Redesigning a minibinder for an XRE family regulator

The target was an XRE family transcriptional regulator from Actinomycetota.

Target sequence: MPTRPSQNDPERVSAWAAHRRTVGDNIRRLRISCGLTQEALALQSGVTRNVLLAVEHGRRGLLYERLFDIADALGVPASRLLDSHNESGEGLRTADSGDSAQPL

Starting binder sequence: SRRSRRILRRNLRRARRIFARLRAGGLTALQIEELRFQMEVTDDQAQVEFFAAVRRGEASPEIRRIFNRIERIADRLFRLVDRLLERLAQ

Backbone model:
């Protein structure tokens, strides 16, 4: 069958990659703010260092349940890992929906 | 333990099937993302079981070998997925 644009929708694939980057950026920033290395977070969360590295770089996702393990190790609610935080929102998280925070 | 070994061997078989399907080629970008997700599920389940075995003092050398094999296959898959999706985006 011929491939239709909607079946190979690059916008959907791109949106998924942006979501992975958002979660990865959130994990990285929170880990650093806690003074943890990737190895230390791995030991505390039960997610291997190699997986955390890939997640922080947006290369793969996680089961949503594993986000609770990471959040517990970071001492934050799991919602902080999913927060639609964009680059302009370090001080305030107003309705700025930059590229990494595009709607679902 | 026998339970941990059984769970990890099941996940190793899954990882091998997922990787083999990716290597066979002929996939759309969405199908490739589906395989990435299936491997994420498989690897995350393996990690939960492996670390549970470690906490119980039951992570034998055999259990560690099975887990390490799953991790190597998953790593290879994620790297290949990155390359394939990059090519399809061009």
């Amino acid at each position: 069958m011929p491939t239709r644009p909607s079946q190979n929708d690059p916008e959907r694939v791109s949106a998924w990659a942006a979501h992975r980057r958002t979660v990865g950026d959130n994990i990285r920033r929170l880990r650093i703010s806690c003074g943890l290395t990737q190895e230390a977070l791995a030991l505390q969360s039960g997610v291997t260092r190699n997986v955390l590295l890939a997640v922080e770089h947006g290369r793969r996702g996680l089961l949503y349940e594993r986000l609770f393990d990471i959040a517990d190790a970071l001492g934050v609610p799991a919602s902080r890992l999913l927060d639609s935080h964009n680059e302009s929102g370090e001080g305030l998280r107003t309705a700025d929906s930059g590229d990494s925070a595009q709607p679902l | 333990s026998r339970r941990s070994r059984r769970i990890l061997r099941r996940n190793l078989r899954r990882a091998r099937r997922i990787f083999a399907r990716l290597r066979a080629g002929g996939l759309t970008a969405l199908q490739i993302e589906e395989l990435r997700f299936q491997m994420e599920v498989t690897d995350d389940q393996a990690q939960v079981e492996f670390f549970a075995a470690v906490r119980r003092g039951e992570a034998s050398p055999e259990i560690r070998r099975i887990f390490n094999r799953i991790e190597r296959i998953a790593d290879r898959l994620f790297r290949l997925v990155d390359r394939l999706l990059e090519r399809l985006a061009q």

Every structure and every effect on binding described here was computed, and none was measured in a laboratory.

1. The first candidate carried F51D, in the binder's second helix. The starting design, our incumbent, could not be placed reliably on the target, so F51 had no known partners. With F51D, the predicted complex was about as stable as before. Its placement remained uncertain, and the incumbent stayed.

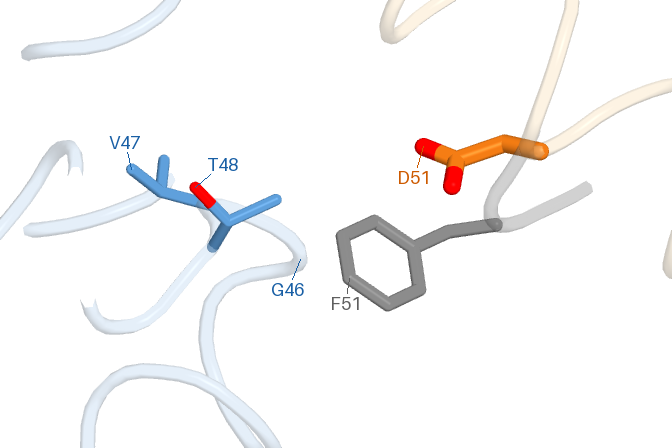
Binder replacement F51D near target G46, V47 and T48, with the old side chain in gray, the new one in orange and target residues in blue. Only one of the repeated predictions is pictured each time, with dashes for its possible hydrogen bonds; a bond that most other predictions lack is treated as absent in the text.

2. Next, A29Y put a large aromatic ring on the same helix, replacing an alanine with no assignable contacts. With it in place, the binder was predicted to underperform the incumbent. No trustworthy binding geometry emerged to show why.

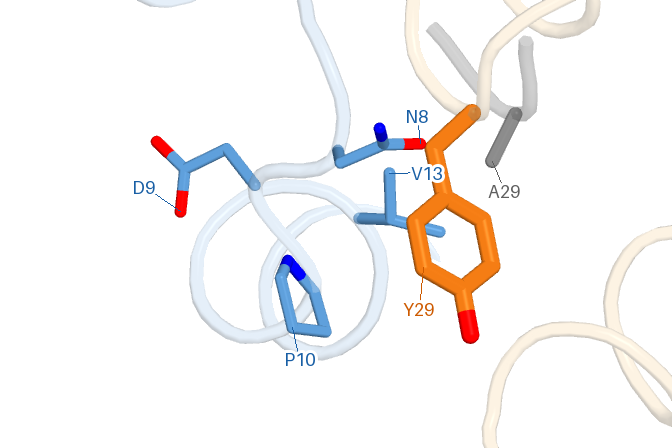
Binder replacement A29Y with target N8, D9, P10 and V13.

3. The binder was then changed by E33L, trading a second-helix glutamate of unknown contacts for a hydrophobic leucine. What followed for modelled binding was impairment. The lost charge may have mattered, but the complex was too uncertain to tell.

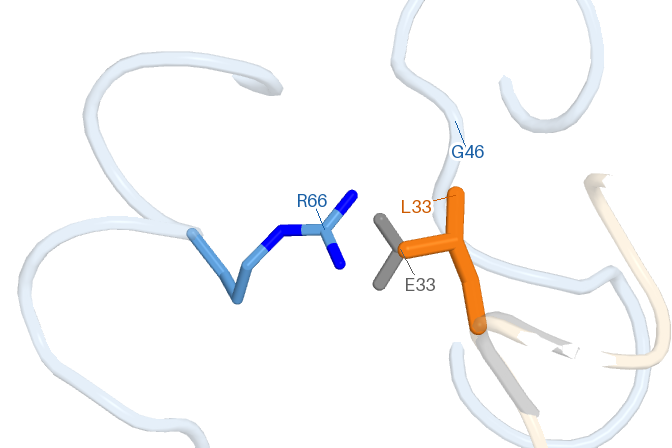
Binder replacement E33L near target G46 and R66, with the old binder laid onto the new pose.

4. D44E and Q45R came together, lengthening an acid and adding a positive charge where the second helix had no established partners. No real effect on affinity was predicted. The binder still lacked a dependable position, and neither replacement was kept.

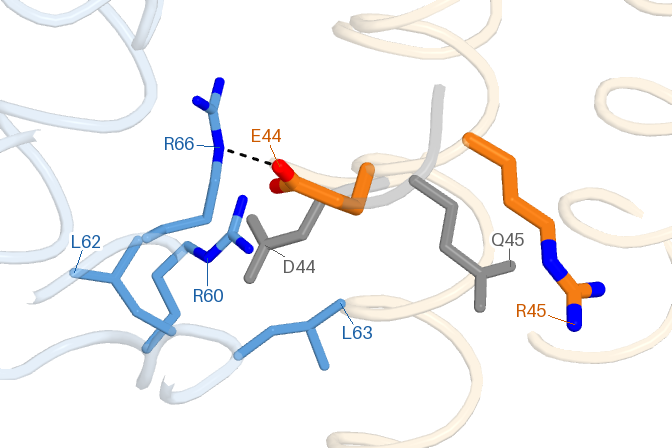
Binder replacements D44E and Q45R with target R60, L62, L63 and R66.

5. E33I returned to binder E33, its contacts still undefined, with a branched hydrophobic side chain. What this did to computed binding was weaken it. The placement again stayed unresolved, though two losses to nonpolar residues suggested that the glutamate was useful.

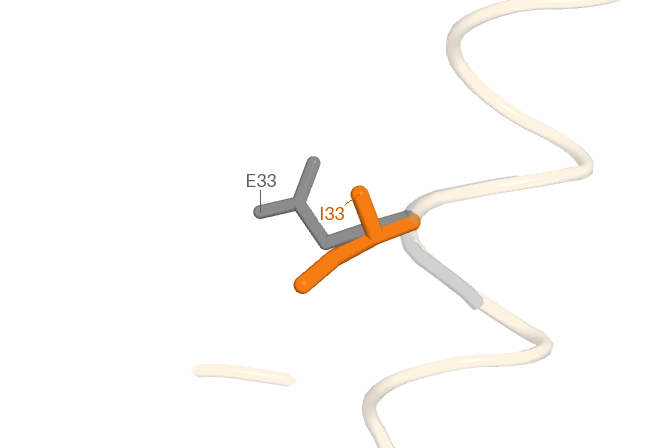
Binder replacement E33I, with the old binder laid onto the new pose and no target residue close enough to draw.

6. E40F exchanged another second-helix glutamate, also without known partners, for phenylalanine. Once the binder acquired it, the complex was expected to be less stable. No credible arrangement was available to explain the loss, and the starting design remained the incumbent.

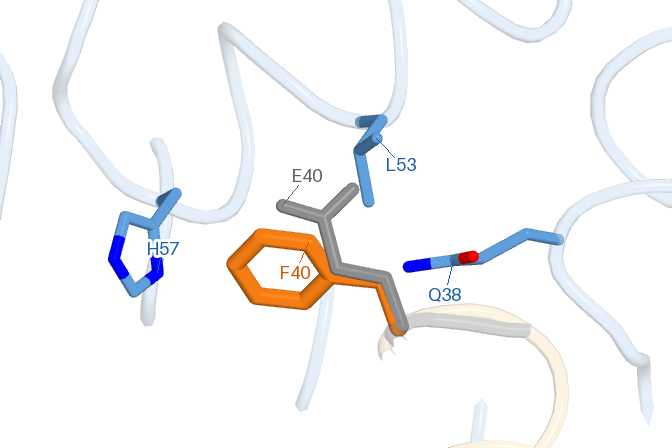
Binder replacement E40F near target Q38, L53 and H57, with the old binder laid onto the new pose.

7. Q45E turned a neutral amide of undetermined contacts into an acid of similar size. With this replacement, the binder roughly matched the incumbent in the prediction. Where it sat on the target was still unclear, and the glutamine stayed.

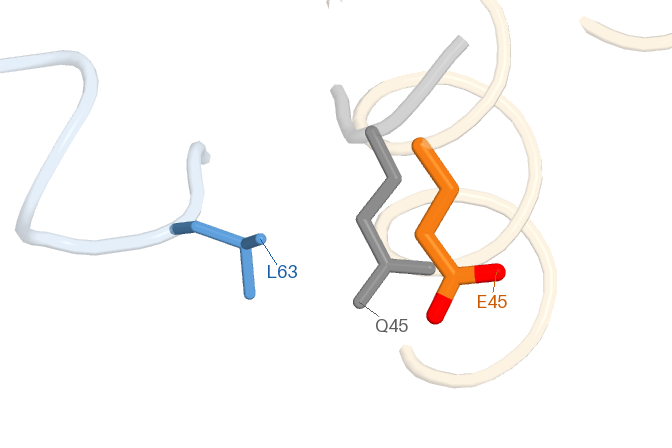
Binder replacement Q45E beside target L63.

8. The second helix was changed by D43Q, which replaced a short acid of unknown contacts with a longer, neutral amide. Predicted binding improved, and this candidate became the incumbent. The binder now had a well-defined position, with Q43 resting against target V51 and hydrogen bonding to target R60. Glutamine's extra reach probably let it serve both a nonpolar and a polar neighbor.

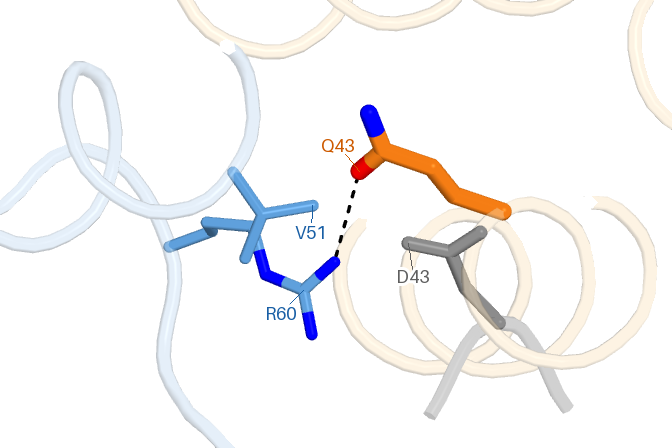
Binder replacement D43Q with target V51 and R60.

9. Q47G, a helical turn further along, removed a side chain that lay against target T48 and hydrogen bonded to it. The computed effect on affinity was beneficial, and the replacement was kept. G47 only grazed T48, while binder D44 moved its salt bridge from target R60 to R66 and gained contact with target L63. Glycine usually destabilizes a helix, so the gain may have come from this resettling of the interface.

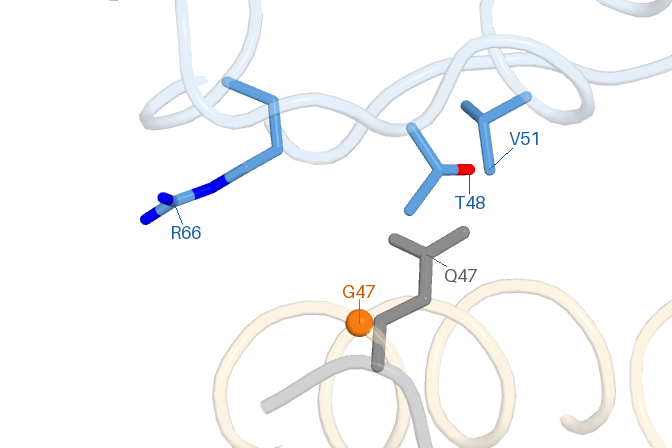
Binder replacement Q47G with target T48, V51 and R66.

10. In the third helix, L85F enlarged a leucine that leaned on target V13. What it did to predicted binding was weaken it severely. The binder could no longer be positioned with confidence, perhaps because a rigid ring did not fit where leucine had. L85 was retained.

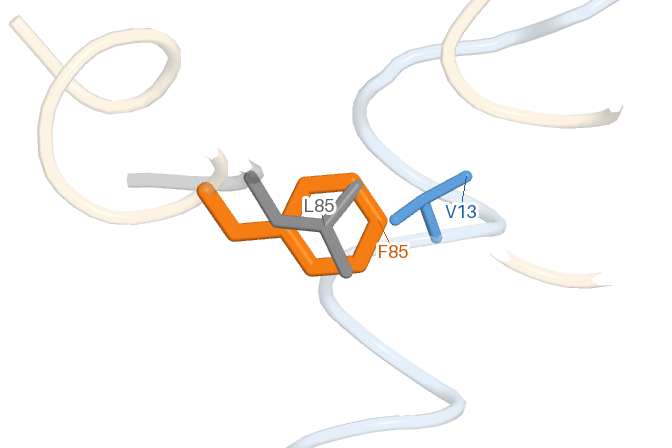
Binder replacement L85F beside target V13.

11. G47M and V48D altered second-helix neighbors: the glycine that brushed target T48 and a valine with no consistent partner. With both, the modelled complex was more stable, and the candidate took over as incumbent. M47 lay across target V47 and T48, D48 formed a salt bridge with target R66, and binder D44 recovered its bridge to target R60. Nonpolar packing and charge pairing were both plausible contributors, but neither replacement was tested alone.

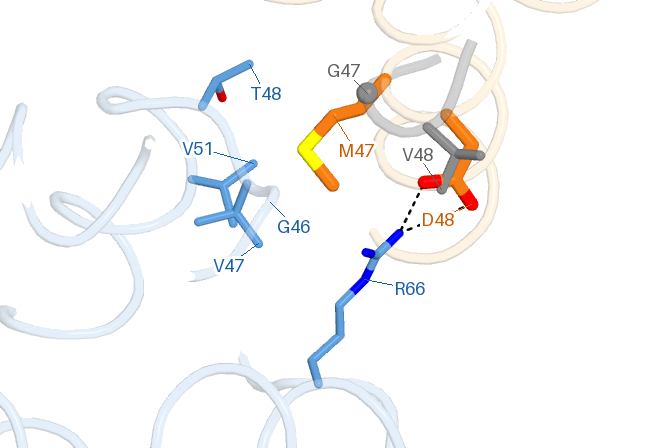
Binder replacements G47M and V48D with target G46, V47, T48, V51 and R66.

12. F51K put lysine in place of the second-helix ring that covered target G46, V47 and T48. With it, the binder was predicted to do about as well as the incumbent, which stayed. K51 still reached G46 and V47, though not T48, so its hydrocarbon stem may have done much of the ring's work.

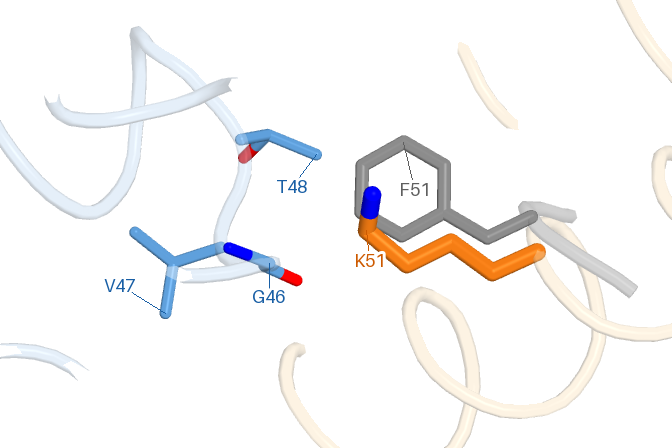
Binder replacement F51K with target G46, V47 and T48.

13. The binder was changed by Q43I, at the glutamine that touched target V51 and hydrogen bonded to target R60. What followed was a large loss in computed binding, and Q43 was retained. Isoleucine made only glancing contact with either residue. Its side chain cannot hydrogen bond, and its shorter, branched shape apparently packed poorly here too.

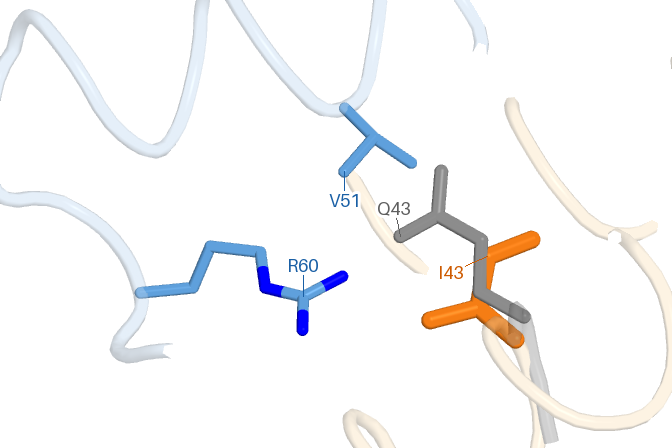
Binder replacement Q43I with target V51 and R60.

14. M47A and R79I were tried together. Binder M47 had rested on target V47 and T48, while R79, in the third helix, lay against target R59 despite their shared positive charge. The predicted effect on affinity was strongly detrimental, and both were discarded. No reliable placement survived. Lost packing at either site could have been responsible, and any relief of charge repulsion evidently did not compensate.

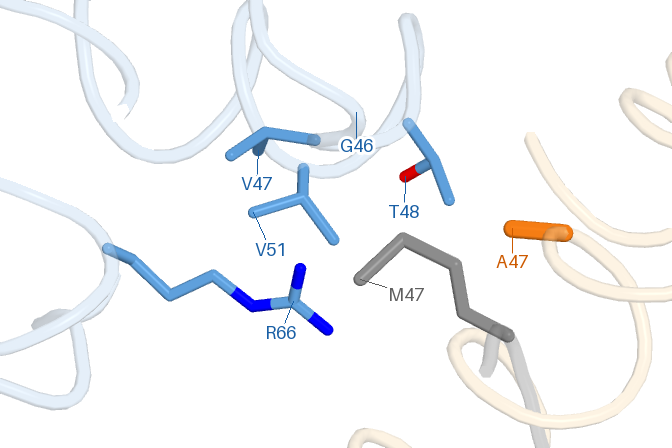
Binder replacement M47A with target G46, V47, T48, V51 and R66.

15. E33K reversed the charge of a glutamate that sat against target V13 and W16 and formed a salt bridge with target R20. This greatly weakened modelled binding, so the incumbent stood. K33 kept only the W16 contact; elsewhere, binder E71 lost its packing against target N50, and binder L85 against target V13. Together with the leucine and isoleucine results, this suggested a need for negative charge opposite R20.

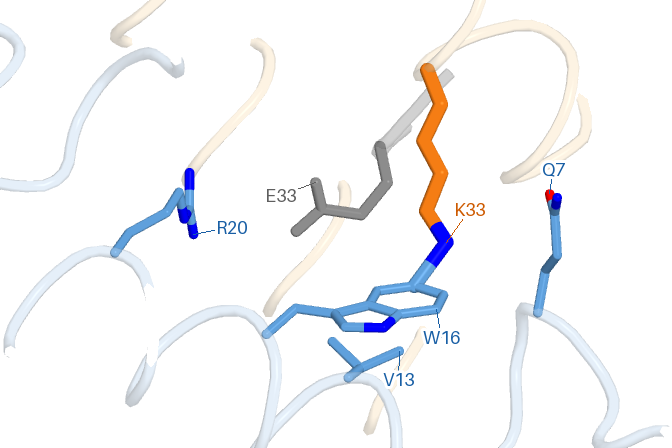
Binder replacement E33K with target Q7, V13, W16 and R20.

16. F37H placed a smaller, more polar ring at a second-helix position with no persistent target contact. With this replacement, the complex was predicted to be more stable, giving a new incumbent. H37 found no lasting partner either, although binder D82 now packed against target R59. Any benefit was presumably indirect, and the contacts did not establish its cause.

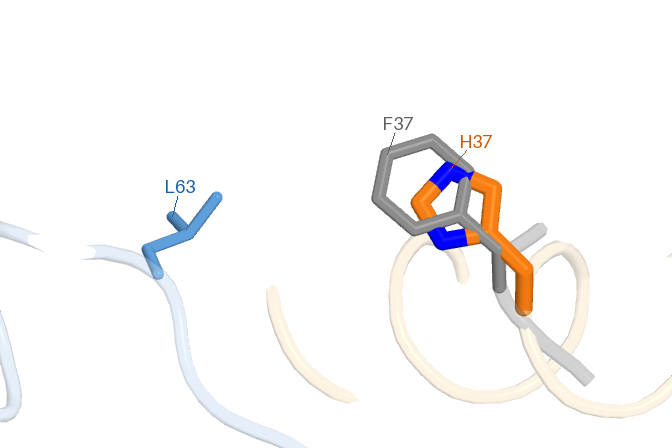
Binder replacement F37H with target L63.

17. D82T replaced that third-helix aspartate, which both pressed against target R59 and formed a salt bridge with it. With threonine in place, the binder was predicted to outperform the incumbent, and succeeded it. Yet T82 scarcely reached R59, so the contacts left the gain unexplained.

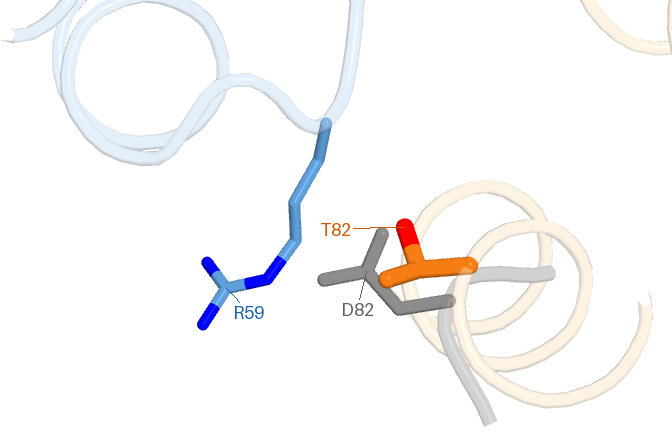
Binder replacement D82T beside target R59.

That candidate was the best overall. It carried F37H, D43Q, Q47M (by way of glycine), V48D and D82T, had a confidently modelled interface, and was predicted to bind far better than the starting design.

Final binder sequence: SRRSRRILRRNLRRARRIFARLRAGGLTALQIEELRHQMEVTQDQAMDEFFAAVRRGEASPEIRRIFNRIERIADRLFRLVTRLLERLAQ

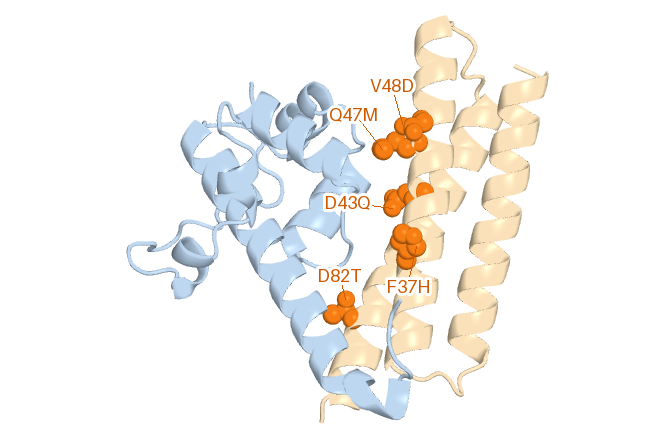
The whole final complex, with the target in pale blue, the binder in pale orange and side chains that differ from the start as orange spheres.

What, then, did this target want from a binder? The predictions favored a second helix that met the target's arginines with acids and hydrogen-bonding groups. The clearest cases were glutamate at binder position 33, paired with target R20, and glutamine at 43, which ended up hydrogen bonded to target N50 and R60 while resting on V51. Binder D44 bridged target R60 and R66, binder D48 also paired with R66, and binder E40 hydrogen bonded to the backbone of target G61.

Around these, the favored design supplied packing. Binder M47 and F51 covered target V47 and T48, with lysine tolerated at 51. Binder A29 and L85 met target V13, and binder L30 met target W16. From the third helix, F67 and E71 engaged target T48, and binder F78 lay on target R59 and R60. The predictions also preferred histidine at binder position 37 and threonine at 82, for unclear reasons.

They argued against nonpolar or positive replacements at binder position 33, aspartate or isoleucine at 43, aromatic rings at 29, 40 or 85, and shortening M47 and R79 together. Nor did they reward every salt bridge: the best design kept the one to target R20 but gave up the one to target R59.